# Substitutions in a helical minibinder against a GPW/gp25 family protein

A glutamine on one of the target's helices stood out at this site, ringed by the starting binder's two helices and the loop between them. Beyond it ran a mostly nonpolar strip of alanine, valine, tyrosine and leucine. The target was a GPW/gp25 family protein from Enterobacterales, and the binder had 71 residues.

Target sequence: MSSSYSGMNWDTGVSRSDVEHLRQSVRDILTTPQGSRVMRREYGSLLSSLIDQPQTPALKLQVQAACYVALLKWEPRLTLTSLSMESRYDGQLLVDITGTYTDANTPLSLTISVS

Starting binder: GDPDEYDDDDEDRRRKFERQFRQFFFLKRIEKKLREMTDNEESEIILEEMDELMDELKKKIWMLAKLERFQ

In silico complex, binder last:
């Protein structure tokens, strides 16, 4: 019994529920300190060791690399195009992510609070 | 039809190859910048993980190139 992938735009797109699940997964990965889970010690990211440091260009690059490494390891549904860090007036740190939902090539834009 | 299935598999492999190739070179570019701008423990840990990922990507790229009979 063959399934029909008709190539219709909304079928090749990603549902709102799929995006919300991806956003939550990305948030979990980025905010879980690596080594903090008993059953999956490698899960997570190195962000917790970085986010209390001064916001220099070098730190922003470290954050970008740490996030990219973590997401490549733990979230295959996201194909990254770019990732940047922003800080807000209240000291909140945000990670802006653009990319696509893997295989569907649906454009995605996520903003994740990591502090 | 089996021919349509083979065509889809070839296209899927080609897309995987291109994605992993782009990911590899993106990581390599970031690694270069990170080594130039920082020299601390956090960067060394990150760079080690990046090296491991790039090695895995190279293996996948090589395997896909052999399967695709890539020219």
């Amino acid at each position: 019994m063959s399934s029909s992938y008709s190539g219709m735009n909304w079928d090749t797109g990603v549902s709102r529920s799929d995006v919300e699940h991806l956003r939550q997964s990305v948030r979990d990965i980025l905010t879980t300190p690596q080594g903090s889970r008993v059953m999956r010690r490698e899960y997570g990211s190195l962000l917790s060791s970085l986010i209390d440091q001064p916001q220099t260009p070098a730190l922003k690059l470290q954050v970008q690399a740490a996030c990219y490494v973590a997401l490549l390891k733990w979230e295959p549904r996201l194909t990254l195009t770019s990732l940047s860090m922003e800080s807000r007036y209240d000291g909140q740190l945000l990670v802006d992510i653009t990319g696509t939902y893997t295989d569907a090539n649906t454009p995605l834009s996520l903003t994740i609070s990591v502090s | 039809g089996d021919p349509d299935e083979y065509d889809d598999d070839d296209e899927d492999r080609r897309r995987k190859f291109e994605r992993q190739f782009r990911q590899f070179f993106f990581l390599k570019r970031i690694e270069k910048k990170l080594r130039e701008m920082t020299d601390n423990e956090e960067s060394e840990i990150i760079l080690e993980e990046m090296d491991e990922l790039m090695d895995e990507l190279k293996k996948k790229i090589w395997m896909l190139a052999k399967l695709e009979r890539f020219q």

All structures and effects on binding were computed by a predictive model, not measured. Each trial made substitutions in the reference, meaning the best binder so far, and was compared with it.

## Trial 1: I30Y/I45K

In the binder's first helix, I30 rested on target L61 and A65, while I45 in the second lay against target L46. Predicted binding was greatly improved, and this design became the reference.

Y30 kept the old contacts and also reached target Q64 and Y68, whereas K45 only grazed L46. The larger ring probably helped by covering more of the target helix, although neither substitution was tested alone.

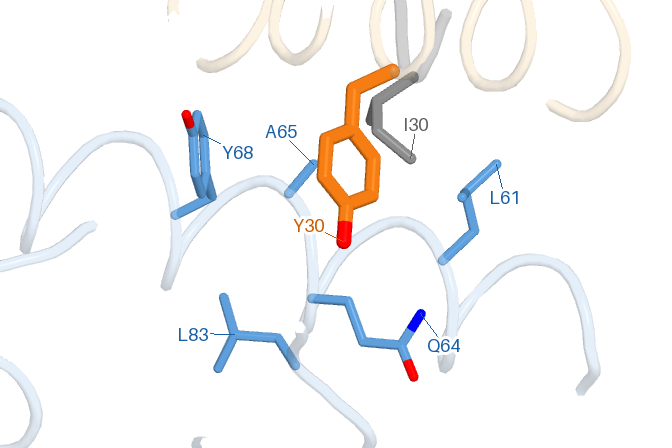
I30Y beside target L61, Q64, A65 and Y68, with the old side chain gray, the new one orange and target residues blue. Dashes in these pictures mark polar contacts in a single prediction; the text goes by what most predictions agree on, which may be fewer bonds.

## Trial 2: E49K/L57F

Both positions lay in the second helix, where E49 hydrogen-bonded to target Q34 and touched L46 and V69, and L57 just brushed target L72. The pair was predicted to be harmful.

K49 retained only V69, while F57 settled against L72 and binder E56 gained a salt bridge to target K73. The losses at position 49 may have outweighed those gains, or the phenylalanine may have fitted poorly.

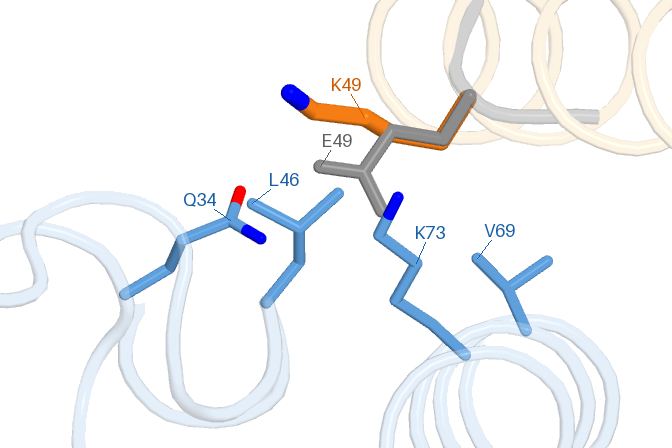
E49K with target Q34, L46, V69 and K73.

## Trial 3: Y30A/E49A

Alanines replaced Y30, which covered target L61, Q64, A65 and Y68, and E49, the partner of target Q34. By the model, this design was far less likely to bind.

A30 had no lasting contact, and A49 hardly reached target V69. Methyl groups were presumably too short to cover these patches, though the cost could not be divided between them.

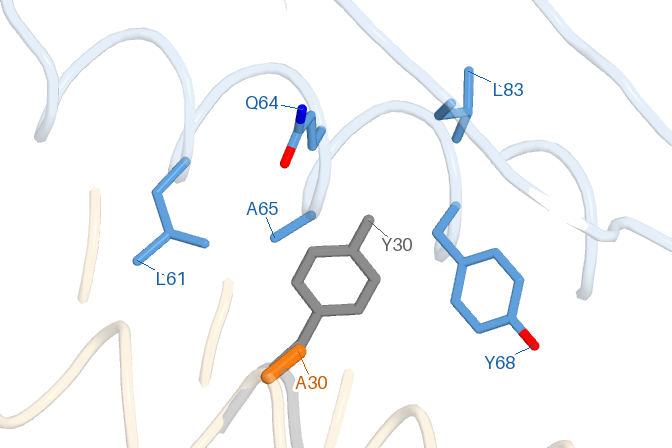
Y30A with target L61, Q64, A65 and Y68.

## Trial 4: Q23I/K45L

Q23, in the first helix, leaned on target L72, and K45 skimmed target L46. With both made nonpolar, predicted binding was reduced.

I23 still met L72, and L45 still only skimmed L46. The added hydrophobicity bought no new packing, and the contacts did not explain the decline.

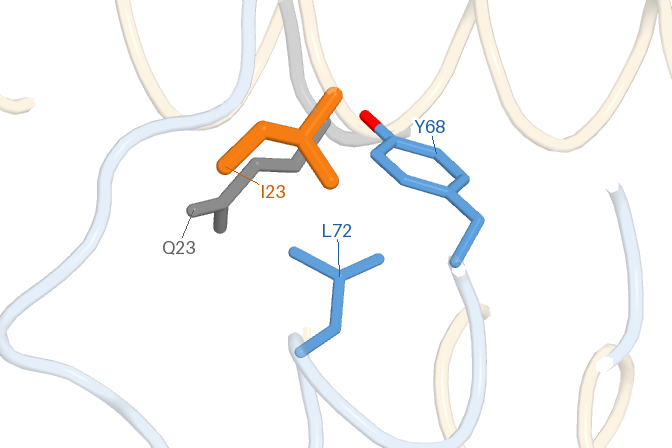
Q23I with target Y68 and L72.

## Trial 5: S43N/L53F

Early in the second helix, S43 hydrogen-bonded to target Q62, the ringed glutamine. Farther along, L53 lay across target V69, L72 and K73. These substitutions were predicted to be very harmful.

N43 kept the hydrogen bond, but F53 lost V69, and binder T38 came away from target A58 and Q62. One or both larger side chains may have pried the binder out of its close fit.

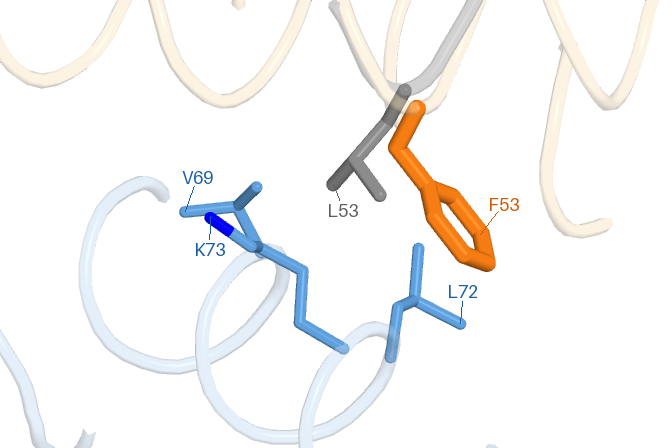
L53F with target V69, L72 and K73.

## Trial 6: N40D/E49K

The loop residue N40 hydrogen-bonded to target Q62, as E49 did to target Q34. Predicted binding was essentially unchanged, so the reference stayed.

D40 preserved the bond to Q62. K49 formed a salt bridge with the target's E42 and binder E56 formed another with target K73, while the binder's own E42 lost its bond to target Q53. Gains and losses may have cancelled, and the Q34 bond appeared dispensable here.

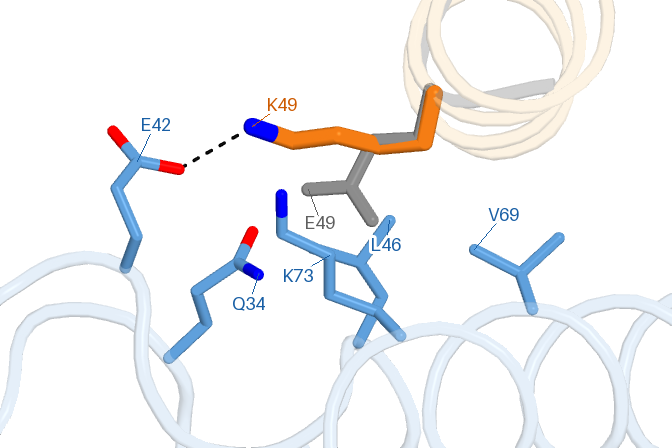
E49K with target Q34, E42, V69 and K73.

## Trial 7: Q23R/Y30W

Larger residues replaced Q23, on target L72, and Y30, on the patch from target L61 to Y68. The model rated the result much less likely to bind.

W30 touched the same residues as tyrosine, and R23 hydrogen-bonded to the L72 backbone. However, binder R19, L27 and L53 lost their packing against target T79, Y68 and V69, respectively. The extra bulk may have shifted the helices.

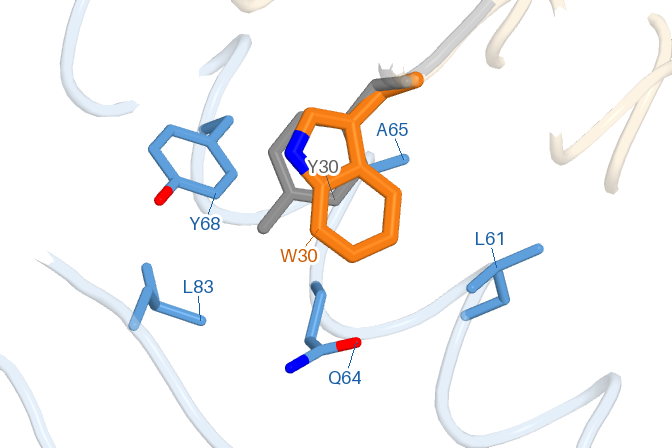
Y30W with target L61, Q64, A65 and Y68.

## Trial 8: L34V/E49P

L34, late in the first helix, sat against target L61, Q62 and A65, and E49 faced target Q34, L46 and V69. Predicted binding was sharply reduced.

The model could not place the binder reliably, so no contacts could be read. Proline lacks the backbone NH that a helix needs, and valine is shorter and less helix-friendly than leucine, so either could have contributed.

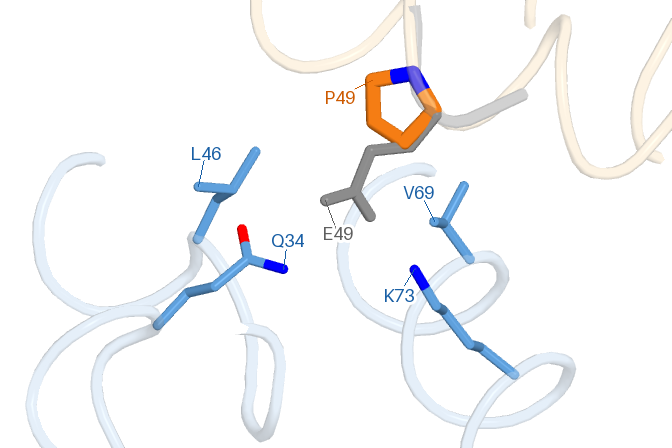
E49P with target Q34, L46, V69 and K73.

## Trial 9: Y30K

Lysine alone replaced the ring lying over target L61, Q64, A65 and Y68. The substitution was predicted to be harmful.

K30 made a hydrogen bond to Q64 but gave up the packing. This isolated the value of Y30, and suggested that a polar link was a poor trade for a broad ring on this surface.

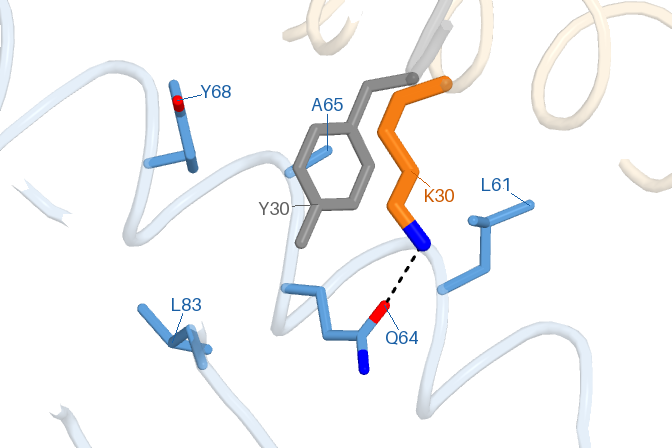
Y30K with target L61, Q64, A65 and Y68.

## Trial 10: S43Y/E49H

Rings replaced S43 and E49, the hydrogen-bond partners of target Q62 and Q34, respectively. The variant was far less likely to bind, by the model.

No trustworthy arrangement of the complex emerged. Tyrosine may have been too large for the space beside Q62, though the histidine could not be ruled out.

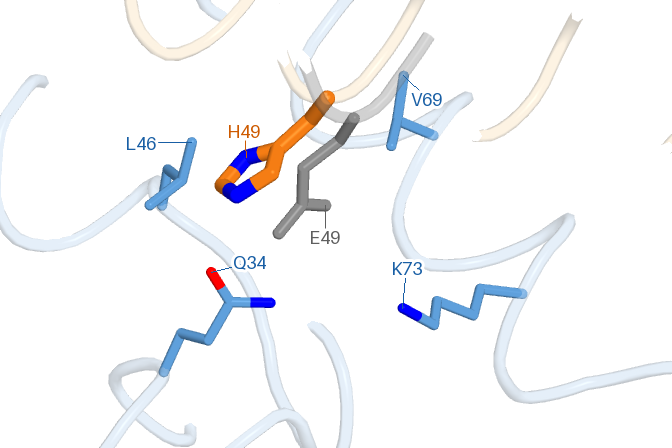
E49H with target Q34, L46, V69 and K73.

## Trial 11: R22S/I46T

R22, in the first helix, had no stable contact with the target, whereas I46 in the second nestled against target Q62, A65 and A66. The pair was predicted to be strongly harmful.

S22 also stayed clear of the target. T46 held only A65, and binder S43 lost its bond to Q62. The likeliest reading was that a smaller, polar residue underfilled this spot and unsettled its neighbour, although R22S was not tested separately.

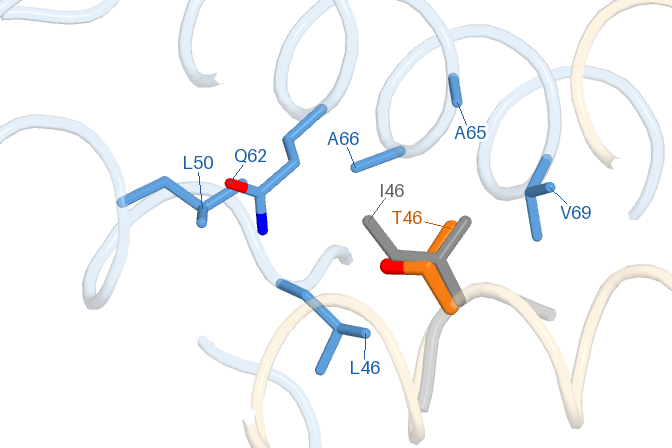
I46T with target Q62, A65 and A66 among the surrounding residues.

## Trial 12: E49L/L53Q

E49 hydrogen-bonded to target Q34 and touched L46 and V69. One turn away, L53 contacted target V69, L72 and K73. Predicted binding was improved, and both substitutions entered the reference.

L49 packed against Q34, L46 and V69, and binder Q53 kept the partners of the leucine it replaced. Plausibly, leucine suited the nonpolar L46/V69 patch better than a carboxylate, while glutamine suited an edge next to charged K73. Their separate contributions remained unknown.

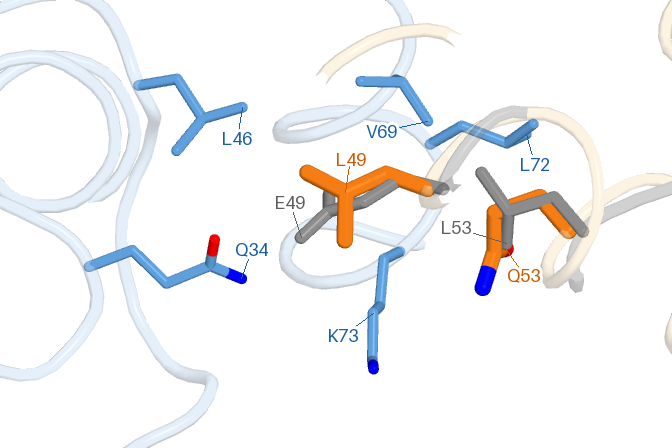
E49L/L53Q with target Q34, L46, V69, L72 and K73.

## Trial 13: Q23R

Q23, still resting on target L72, was now changed to arginine by itself. This was predicted to be harmless, but offered no clear gain and was not kept.

R23 stayed on L72 and added a hydrogen bond to target T79. That tolerance pointed toward tryptophan as the problem in trial 7, although the reference had changed since then.

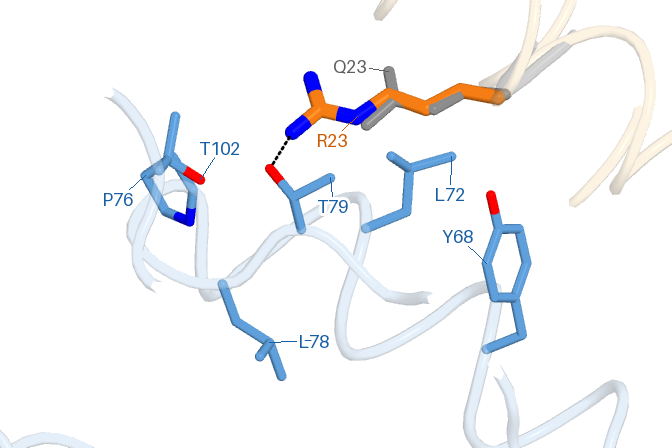
Q23R with target Y68, L72, T79 and their neighbours.

## Trial 14: T38G

T38, in the binder's connecting loop, was tucked against target A58 and Q62. With glycine there, predicted binding was greatly reduced.

G38 made no persistent contact, and binder M37 lost target P57. Removing the side chain probably cost direct packing and also loosened the loop.

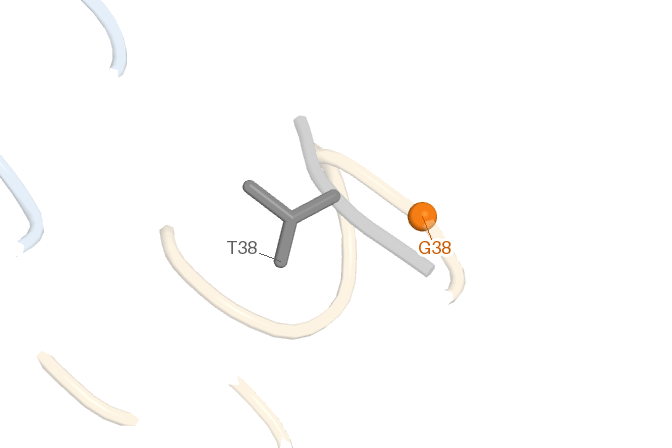
T38G, with the old binder overlaid on the new pose and no target residue near enough to draw.

## Trial 15: K45R

K45, which only brushed target L46, was exchanged for another positive residue. By the model, the design was about as likely to bind as before, and lysine stayed.

R45 made fuller contact with L46, but packing at this apparently peripheral position seemed to be worth little.

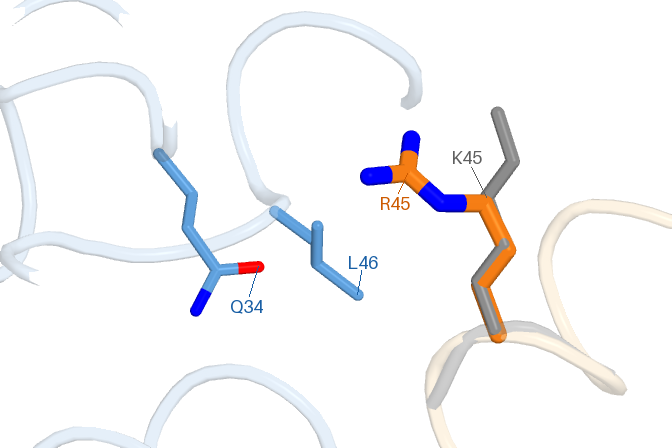
K45R with target Q34 and L46.

## Trial 16: F26M

F26, in the first helix, lay against target Y68. Methionine was predicted to be helpful and was carried into the reference.

M26 touched the same tyrosine, so the contacts alone did not explain the gain. A flexible side chain may have fitted more easily than a rigid ring beside target Y68 and binder Y30.

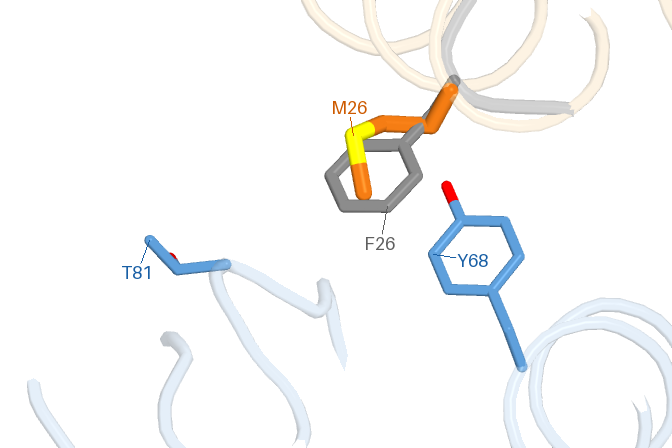
F26M with target Y68 and T81.

## Trial 17: E36A/M50A

E36, near the end of the first helix, had no regular target partner, while M50 in the second touched target A65 and V69. Predicted binding was about the same, and the alanines were not adopted.

A36 remained off the interface, A50 scarcely reached V69, and binder Q53 lost V69 too. The methionine's packing appeared expendable, unless alanine's preference for helices offset its loss.

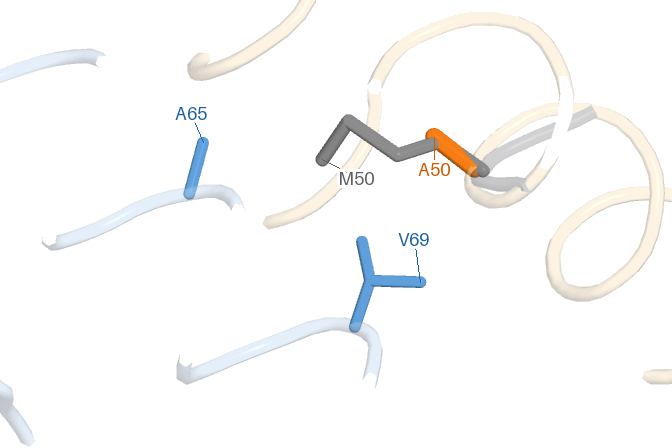
M50A with target A65 and V69.

## Trial 18: L34Y

L34 occupied the space bordered by target L61, Q62 and A65. Tyrosine there was predicted to be very harmful.

Y34 kept those partners and even hydrogen-bonded to Q62. However, binder N40 lost its own bond to Q62, and binder E42 and I46 parted from target L50 and A66, respectively. The ring probably acted as a wedge in an already full space.

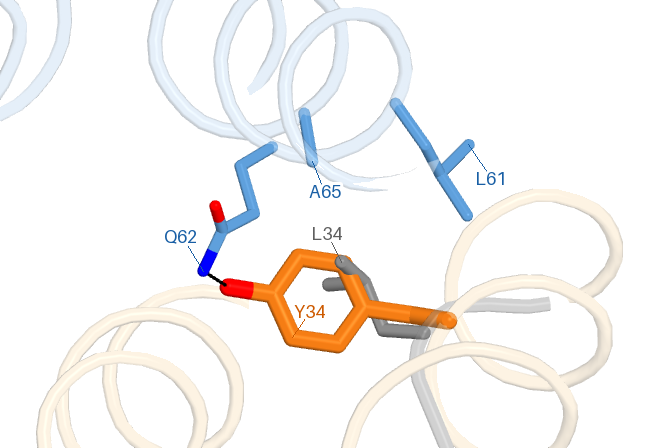
L34Y with target L61, Q62 and A65.

## Trial 19: Q23L

Leucine replaced Q23 at its contact with target L72. The model judged this design far less likely to bind.

The binder took up a different pose, with L23 only glancing off target L50 and Q62. Since arginine was tolerated and the isoleucine-containing pair fared worse, a polar residue here may have helped to favor the original orientation.

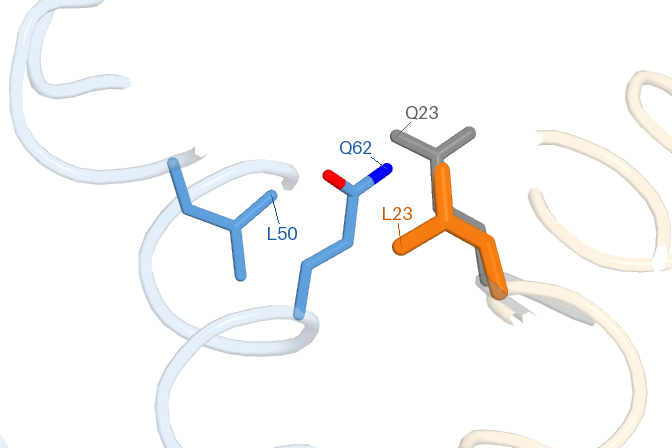
Q23L with target L50 and Q62, the old binder overlaid on the new pose.

## The resulting design

The best design came from trial 16 and carried F26M/I30Y/I45K/E49L/L53Q. Its predicted binding was greatly improved over the start, and its interface was modelled with confidence.

Final binder: GDPDEYDDDDEDRRRKFERQFRQFFMLKRYEKKLREMTDNEESEKILELMDEQMDELKKKIWMLAKLERFQ

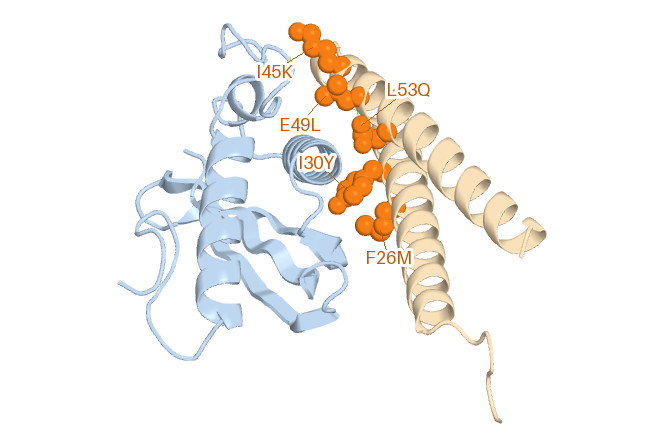
The whole final complex, with the target pale blue, the binder pale orange and side chains that differ from the start as orange spheres.

## What this target wants from a binder

The predictions favored close, mostly nonpolar coverage of the target helix from L61 to L72. On the binder, that meant tyrosine at 30, leucine at 34, isoleucine at 46, and methionine over phenylalanine at 26. Leucine at 49, against target L46 and V69, was favored together with glutamine at 53.

Around target Q62, they favored a compact arrangement of binder residues: threonine at 38 for packing, a hydrogen-bonding asparagine or aspartate at 40, and a small serine at 43. Position 23 did best with a long polar side chain, while 36, 45 and 50 appeared more forgiving.

The predictions argued against stripping the side chain from 38, losing the ring at 30, putting a ring at 34, or making 23 aliphatic. Paired substitutions also cast suspicion on tryptophan at 30, extra bulk at 43 or 53, threonine at 46 and proline within the second helix. An added hydrogen bond did not improve predicted binding by itself, and was a poor bargain when existing packing was lost.